Interviewer: The target is a DUF1659 domain-containing protein from Limosilactobacillus: MVRQFKSGKIQLTMVSEAHPKGIKRTFNNVIADVEEEQITTLGHAIEALSGEQFSGANIINNDQVTFA

The starting antibody Fv, numbered sequentially along its heavy (HC) and light (LC) chains, is: VH: QVQLVQSGAEVKKPGASVKVSCKASGYTFTDYIMHWVRQAPGQGLEWMGTIEAGNGVTNYAQKFQGRVSMTRDTSTSTVYMELSSLRYEDTAVYYCARQMNILIAPRLSAEIDALDYWGQGTLVTVSS VL: QSVLTQPASVSGSPGQSITISCTGTSSEIEDLAFVSWYQQHPGKAPKLMIYEDNKRPSGVSSRFSGSKSGNTASLTISGLQAEDEADYYCFSKLDDTTYVFGGGTKLTVL

The predicted pose of the binder on its target:
Amino acid sequence: MVRQFKSGKIQLTMVSEAHPKGIKRTFNNVIADVEEEQITTLGHAIEALSGEQFSGANIINNDQVTFA
Amino acid sequence: QVQLVQSGAEVKKPGASVKVSCKASGYTFTDYIMHWVRQAPGQGLEWMGTIEAGNGVTNYAQKFQGRVSMTRDTSTSTVYMELSSLRYEDTAVYYCARQMNILIAPRLSAEIDALDYWGQGTLVTVSS
Amino acid sequence: QSVLTQPASVSGSPGQSITISCTGTSSEIEDLAFVSWYQQHPGKAPKLMIYEDNKRPSGVSSRFSGSKSGNTASLTISGLQAEDEADYYCFSKLDDTTYVFGGGTKLTVL
């Protein structure tokens, strides 16, 4: 079995008065093995620039599996 | 200058398949997601699905699962939508439309849930 | 019957303002996601007028504005002109991988 990373996405959940339960802001083609500090740095940067509150994230990996 | 140029009109019989092409130009094809949307005569817009041009990943509306196939050819910057087992109600204009994004760095983008450029449409008529 | 409900038609006189609504309808819908709006003249492809609830793409007249409150998005056209007569569609996510158009609204300029 060969497992190969093909693509990644990060979805940030951002809360505001307009979206009190949060909306998702999606970033495509992120690297494999994204770490907590990278996610929180991005979330806080968006928070600082947009005035939204960063409340969480989803990491989405697309891995291809082939069987030799 | 972004352009999406679709293949010409088609007439098909019930039970046949149709494959519509959409050739993209004026931007980096593999950085974007392409949508397919159809419109039956006198009716509203109906979302069919997406293909990510860079990796070939697709998502289809439940209504079309099992009958639709979306593919792309990165060497020609072209997406394809194939609809099989055609019925009279599949008579419609079929559009490709590019999903808007903001490129933050090479290959890294923020999705925007909007369709900024549209093809001219392809009429598919299903008739005996 | 789309998950996004629009009035079937609206009308207004030249120079007036009109508003077209788009309301999410389902107990499973969280807050309405970002909404975009499209104008379609007969025989033509749709044109993006508003994205992310209230942003205008380059080249779209400032007479077009968008807003969203709760589960309802609105497209407002001020200074109504004859060429604004068209069909208008809202568009939003149904879930993380799928999208939906509203049923469409025919705008008549009287």
């Amino acid at each position: 079995m060969v497992r190969q990373f093909k693509s990644g996405k990060i979805q940030l959940t951002m809360v505001s008065e307009a979206h009190p339960k949060g909306i998702k802001r999606t970033f495509n083609n992120v690297i494999a093995d994204v770490e907590e500090e990278q996610i929180t740095t991005l979330g806080h940067a968006i928070e600082a620039l947009s005035g939204e509150q960063f409340s969480g994230a989803n990491i989405i990996n697309n891995d291809q599996v082939t069987f030799a | 200058q972004v352009q999406l140029v679709q293949s010409g009109a088609e007439v098909k019989k019930p039970g046949a398949s149709v494959k519509v092409s959409c050739k993209a130009s004026g931007y980096t094809f593999t950085d974007y997601i392409m949508h397919w949307v159809r419109q039956a005569p006198g009716q509203g817009l109906e979302w069919m699905g997406t293909i990510e041009a860079g990796n070939g990943v697709t998502n289809y509306a439940q209504k079309f699962q099992g009958r639709v196939s979306m593919t792309r050819d990165t060497s020609t910057s072209t997406v394809y939508m194939e609809l099989s087992s055609l019925r009279y109600e599949d008579t419609a204009v079929y559009y490709c439309a590019r999903q808007m994004n903001i490129l933050i760095a090479p290959r890294l983008s923020a999705e925007i849930d909007a369709l900024d450029y549209w093809g001219q449409g392809t009429l598919v008529t299903v008739s005996s | 019957q789309s998950v996004l409900t629009q009035p079937a038609s609206v009308s207004g006189s030249p120079g007036q303002s009109i508003t077209i609504s788009c309301t999410g309808t389902s107990s499973e819908i969280e807050d309405l996601a970002f909404v975009s709006w499209y104008q379609q003249h007969p025989g033509k492809a749709p044109k993006l007028m508003i994205y992310e609830d209230n942003k205008r793409p380059s080249g779209v007249s400032s007479r077009f504005s968008g807003s969203k409150s709760g589960n309802t998005a609105s497209l407002t056209i001020s200074g109504l002109q004859a060429e604004d007569e068209a069909d208008y569609y809202c568009f939003s996510k149904l879930d993380d991988t799928t999208y939906v158009f509203g049923g469409g609204t025919k705008l008549t300029v009287l």

Designer: Every structure and binding effect here is computed, and none is measured.

Interviewer: The first candidate is HC I33V+L108Y. Ile33 in CDR-H1 grazes target Asn28, and Leu108 in CDR-H3 rests against target Val30. Is this a better binder than our reference, the starting design?

Designer: No, it's predicted to be poorer. Val33 has no lasting contact, and Tyr108 lies against target Asn29 instead of Val30. The replacements come together, so neither can take the blame alone.

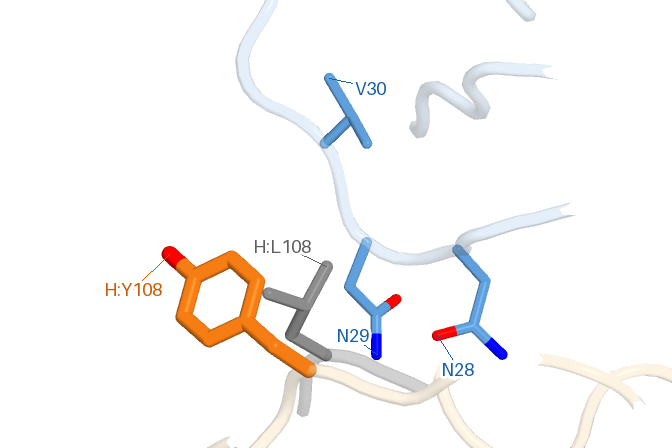
HC L108Y near target Asn28, Asn29 and Val30, with the old side chain gray, the new one orange and target residues blue. Dashes in these pictures mark polar contacts in a single prediction; only those that persist from model to model count as bonds in the text.

Interviewer: HC Ser109 in CDR-H3 shares a backbone-to-backbone hydrogen bond with target Asn28. Does S109H bind more tightly or more loosely?

Designer: Neither; it's predicted to bind about as well. Histidine keeps that bond, probably because it doesn't involve the side chain. The reference stays.

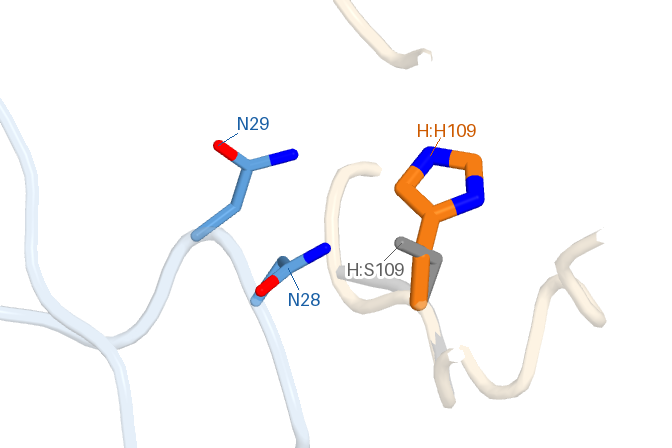
HC S109H beside target Asn28 and Asn29.

Interviewer: Assume HC L108M is introduced, replacing the leucine against target Val30. Is binding predicted to drop?

Designer: No, it's predicted to rise, and this becomes the reference. Met108 only brushes target Asn28 and Asn29. Elsewhere, HC Ser109 gains a hydrogen bond to target Asn28, as does LC Asp53 to target His19. HC Glu111 settles against target Lys9 but loses its hydrogen bond to Asn28. Flexible methionine may let the loop seat better than leucine or tyrosine does.

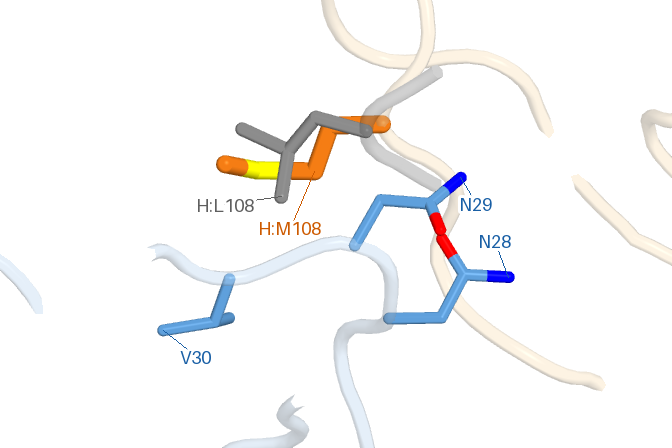
HC L108M with target Asn28, Asn29 and Val30.

Interviewer: HC Glu111 in CDR-H3 forms a salt bridge with target Lys9, lies against it and target Thr26 and Asn28, and pairs with Thr26's backbone. What happens to affinity with E111D?

Designer: Predicted affinity falls. Asp111 holds on to Thr26 and hydrogen-bonds to Asn28, but the salt bridge is gone. Aspartate carries the same charge on a chain one carbon shorter, so the likely problem is reach.

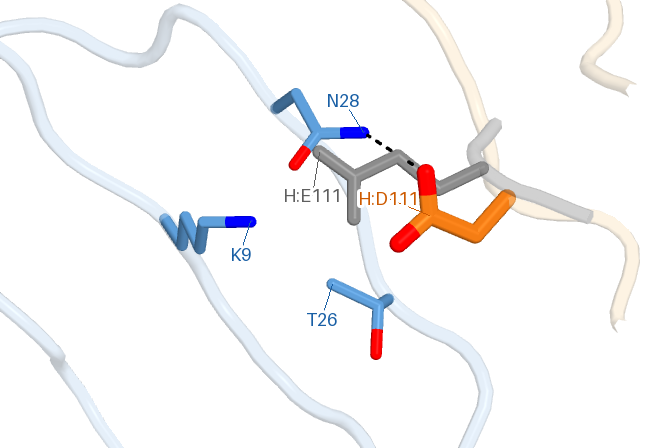
HC E111D among target Lys9, Thr26 and Asn28.

Interviewer: LC Asp31 in CDR-L1 leans on target Lys21. Does D31Y reduce binding?

Designer: No, modelled binding holds. The tyrosine leans on target Pro20 instead, and LC Asp53 loses its bond to target His19. It looks like an even trade along this target loop, and the reference keeps aspartate.

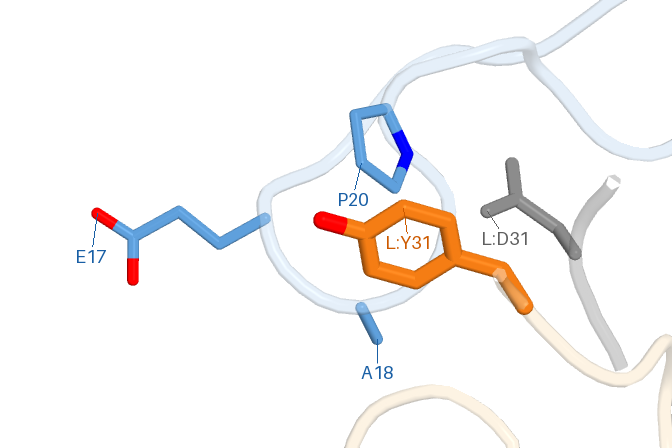
LC D31Y near target Glu17, Ala18 and Pro20, with the old binder laid onto the new pose.

Interviewer: In the current reference, HC Ile33 just reaches target Lys9. Is the I33R version a better binder?

Designer: No, it's computed to be a poorer one. Arg33 puts a positive charge beside Lys9, and HC Glu111 loses its salt bridge there. Repulsion plausibly outweighs a new hydrogen bond from HC Asp31 to target Asn29.

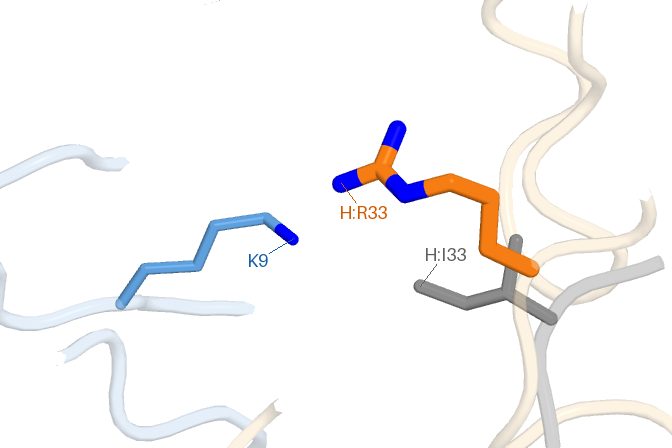
HC I33R next to target Lys9.

Interviewer: HC Arg107 in CDR-H3 hydrogen-bonds to target Asn29 through its backbone. Is binding tighter or looser with R107N?

Designer: Neither; it's expected to be about the same, so the reference stands. Asn107 makes the same backbone bond, which suggests that arginine's charge and length add little here.

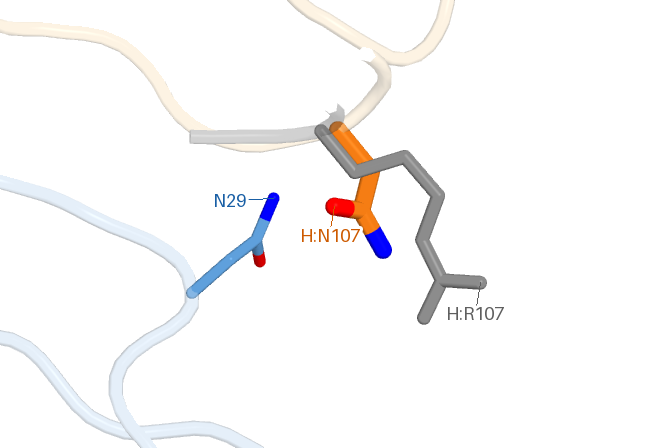
HC R107N beside target Asn29.

Interviewer: LC Phe34 in CDR-L1 nestles against target His19, Ile23 and Arg25. Suppose F34K goes in. Is binding predicted to drop?

Designer: Yes, it's predicted to drop sharply. No reliable bound arrangement emerges, so I can't describe new contacts. My inference is that losing the ring removes important packing, while a positive charge near Arg25 makes matters worse.

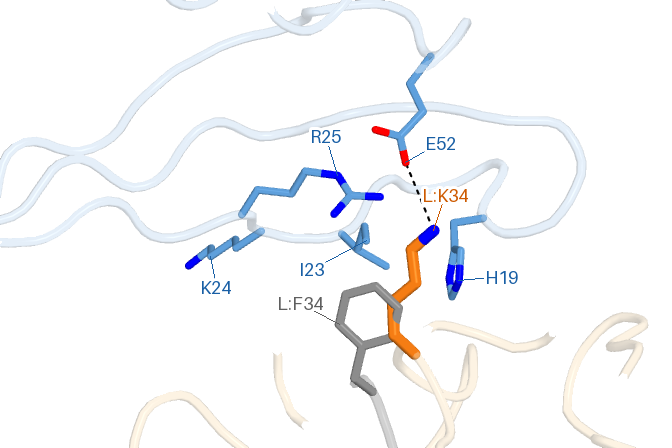
LC F34K with target His19, Ile23, Lys24 and Arg25.

Interviewer: LC Glu30 in CDR-L1 skims target Lys21, and LC Asp53 in CDR-L2 hydrogen-bonds to target His19. What does E30Y+D53S do to affinity?

Designer: Computed affinity holds steady. Neither new residue keeps a stable contact, and HC Asn55 loses its bond to target Ser7. However, LC Leu32 now meets target Lys21 and Gly22 and pairs with the backbone of target Lys24, which may compensate. Neither replacement is carried forward.

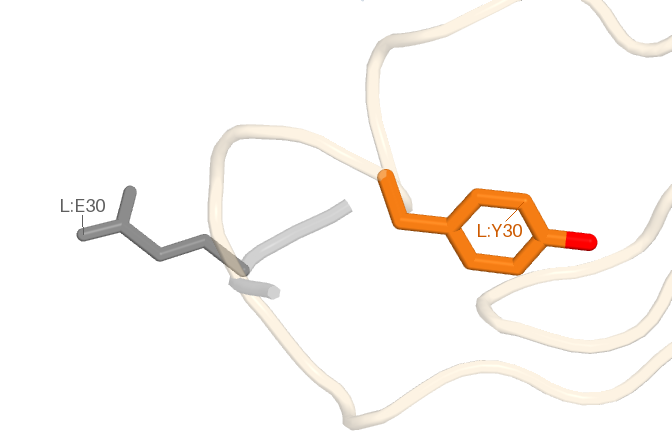
LC E30Y, with the old binder laid onto the new pose and no target residue close enough to draw.

Interviewer: Back to LC Phe34, with its ring against target His19, Ile23 and Arg25. Does F34T reduce binding?

Designer: Yes, it reduces predicted binding. Threonine reaches only Ile23, and the bond from HC Asn55 to target Ser7 disappears. Since an uncharged replacement also does worse, the ring's broad surface probably matters in itself.

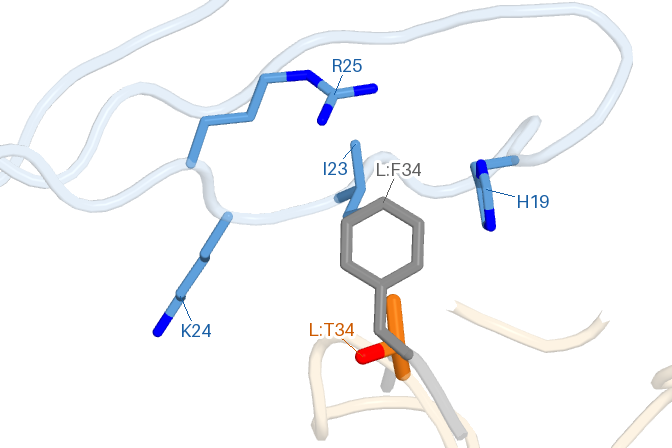
LC F34T facing target His19, Ile23, Lys24 and Arg25.

Interviewer: HC Ala110 in CDR-H3 sits against target Phe27. Is the A110E candidate a better binder than the reference?

Designer: Yes, it's predicted to be far better, and it becomes the reference. Glu110 keeps the Phe27 contact, lies along target Arg25 and forms a salt bridge with it. Glutamate seems to suit both neighbours, offering carbons to the ring and a negative tip to the arginine. The gain comes even though positive LC Lys55 now sits near Arg25.

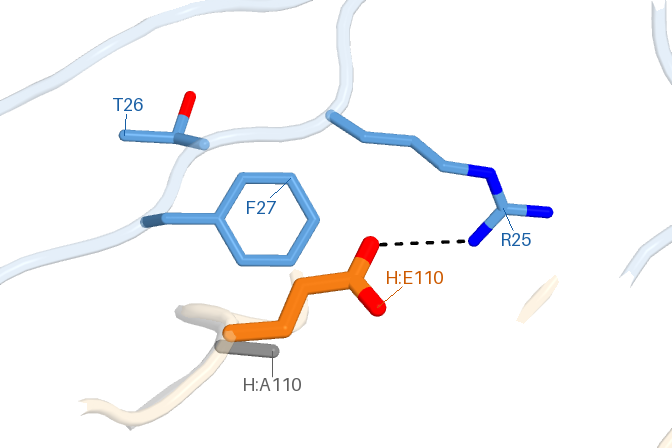
HC A110E with target Arg25, Thr26 and Phe27.

Interviewer: HC E110Q replaces that glutamate, which touches target Phe27 and pairs with target Arg25. Does it bind more tightly or more loosely?

Designer: More loosely, by prediction. Gln110 still touches Phe27 but lets go of Arg25. Glutamine is nearly the same size and uncharged, so the comparison points to charge as glutamate's advantage. Glu110 stays.

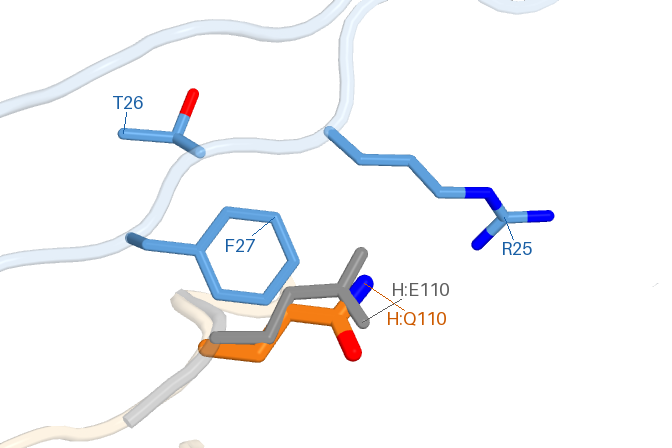
HC E110Q beside target Arg25, Thr26 and Phe27.

Interviewer: Assume we introduce HC S109H+LC F34W. Ser109 bonds to target Asn28 through its backbone, and Phe34 covers target His19, Ile23 and Arg25. Is binding predicted to drop?

Designer: No, it's predicted to rise, and both replacements enter the reference. His109 preserves the backbone bonds. Trp34 covers the same residues and adds a hydrogen bond to the backbone of target Lys24, while LC Asp96 gains one to target Gln11. Tryptophan's ring NH, which phenylalanine lacks, is a plausible reason, and S109H made little difference in the starting design. Still, F34W is never seen alone, so the credit belongs to the pair.

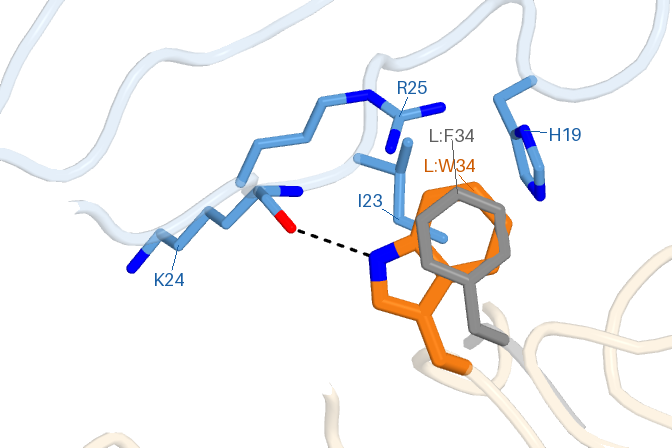
LC F34W among target His19, Ile23, Lys24 and Arg25.

Interviewer: LC Asp31 now makes only glancing contact with target Lys21. What happens to affinity with D31K?

Designer: Modelled affinity stays level. Lys31 hydrogen-bonds to the backbone of target Lys21 and Gly22, but LC Glu30 loses a salt bridge it has in the reference with Lys21. These may cancel, and the reference is unchanged.

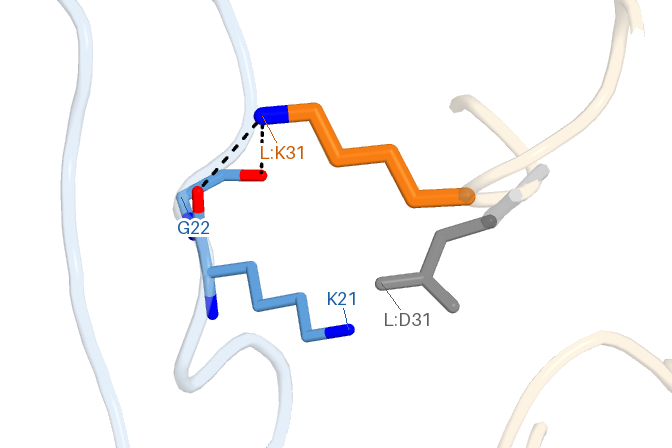
LC D31K near target Lys21 and Gly22.

Interviewer: HC Glu111 still bridges to target Lys9 and contacts target Thr26 and Asn28. Does E111D reduce binding in this newer reference?

Designer: Yes, predicted binding is reduced again. Asp111 keeps the backbone bond with Thr26 and hydrogen-bonds to Asn28, but loses Lys9. The improvements elsewhere apparently don't remove the need for the longer side chain.

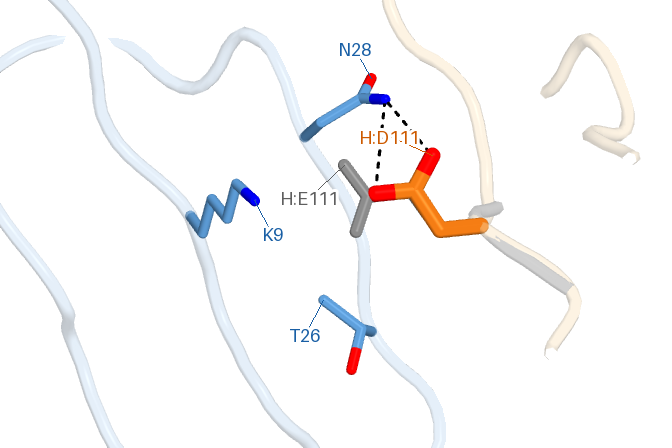
HC E111D with target Lys9, Thr26 and Asn28.

Interviewer: In CDR-H3, HC Ile104 rests on target Phe27, and HC His109 makes backbone bonds to target Asn28. Is I104N+H109R a better binder?

Designer: No, it's expected to be poorer. Both new residues keep those contacts, though LC Glu30 loses its salt bridge with target Lys21. The local contacts don't explain the result. Polar asparagine may suit the Phe27 ring less well, but its effect can't be separated from arginine's.

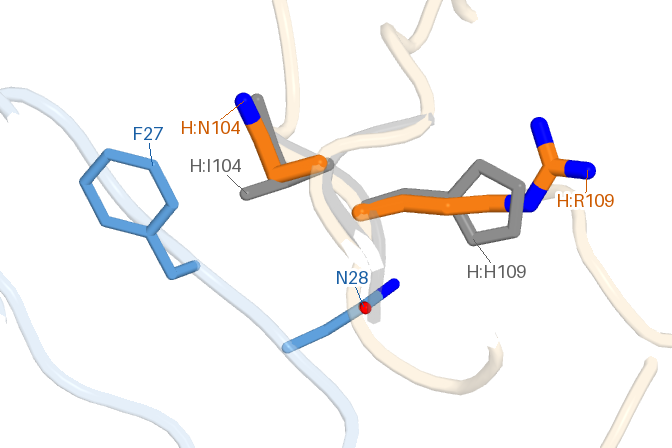
HC I104N+H109R beside target Phe27 and Asn28.

Interviewer: LC Glu52 in CDR-L2 forms a salt bridge with target Arg25. Does E52D tighten or loosen binding?

Designer: Neither; it's predicted to bind about as well, and the reference stays. Asp52 scarcely reaches Arg25, so this bridge seems dispensable, perhaps because HC Glu110 already pairs with that arginine.

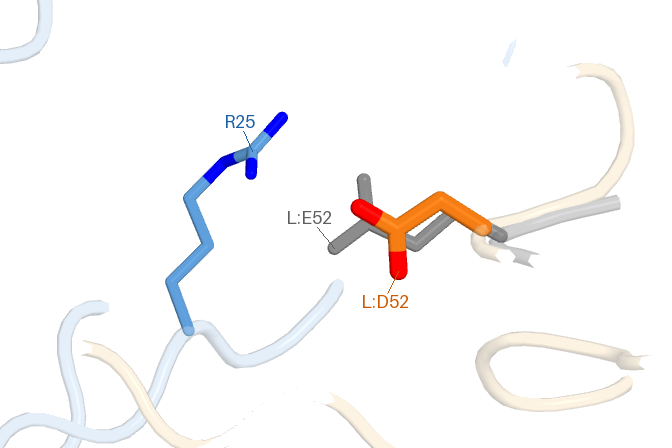
LC E52D near target Arg25.

Interviewer: Which design is best overall?

Designer: The one carrying HC L108M+S109H+A110E and LC F34W, which is predicted to bind far better than the start, with a confidently modelled interface: VH: QVQLVQSGAEVKKPGASVKVSCKASGYTFTDYIMHWVRQAPGQGLEWMGTIEAGNGVTNYAQKFQGRVSMTRDTSTSTVYMELSSLRYEDTAVYYCARQMNILIAPRMHEEIDALDYWGQGTLVTVSS VL: QSVLTQPASVSGSPGQSITISCTGTSSEIEDLAWVSWYQQHPGKAPKLMIYEDNKRPSGVSSRFSGSKSGNTASLTISGLQAEDEADYYCFSKLDDTTYVFGGGTKLTVL

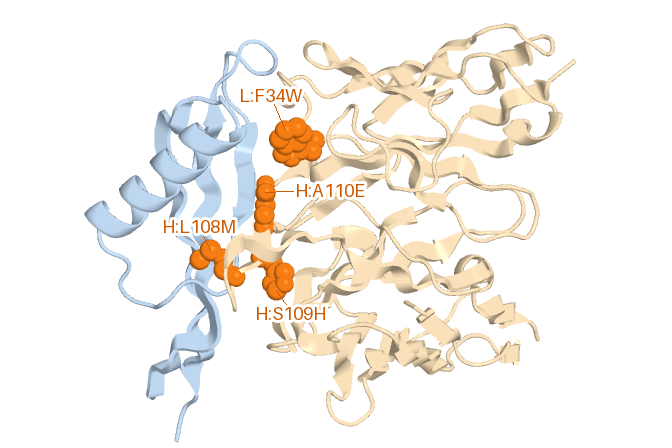
The whole final complex, with the target pale blue, the binder pale orange and side chains that differ from the start as orange spheres.

Interviewer: What does this target want from a binder?

Designer: The predictions favor a CDR-H3 that pairs its backbone with target Thr26 and Asn28 and presents glutamates to the basic residues nearby: HC Glu110 to target Arg25, and HC Glu111 to target Lys9. Charge appears to matter at the former, and length at the latter. They also favor a large aromatic at LC 34 across target His19, Ile23 and Arg25, methionine at HC 108 and, less certainly, a hydrophobic residue at HC 104 against target Phe27.

HC 107 and 109, which bond through their backbones, tolerate the single replacements seen, as do LC 31 and 52. The predictions argue against neutralizing HC Glu110, shortening HC Glu111, putting a small or positive side chain at LC 34, or bringing a positive charge up to target Lys9 from HC 33.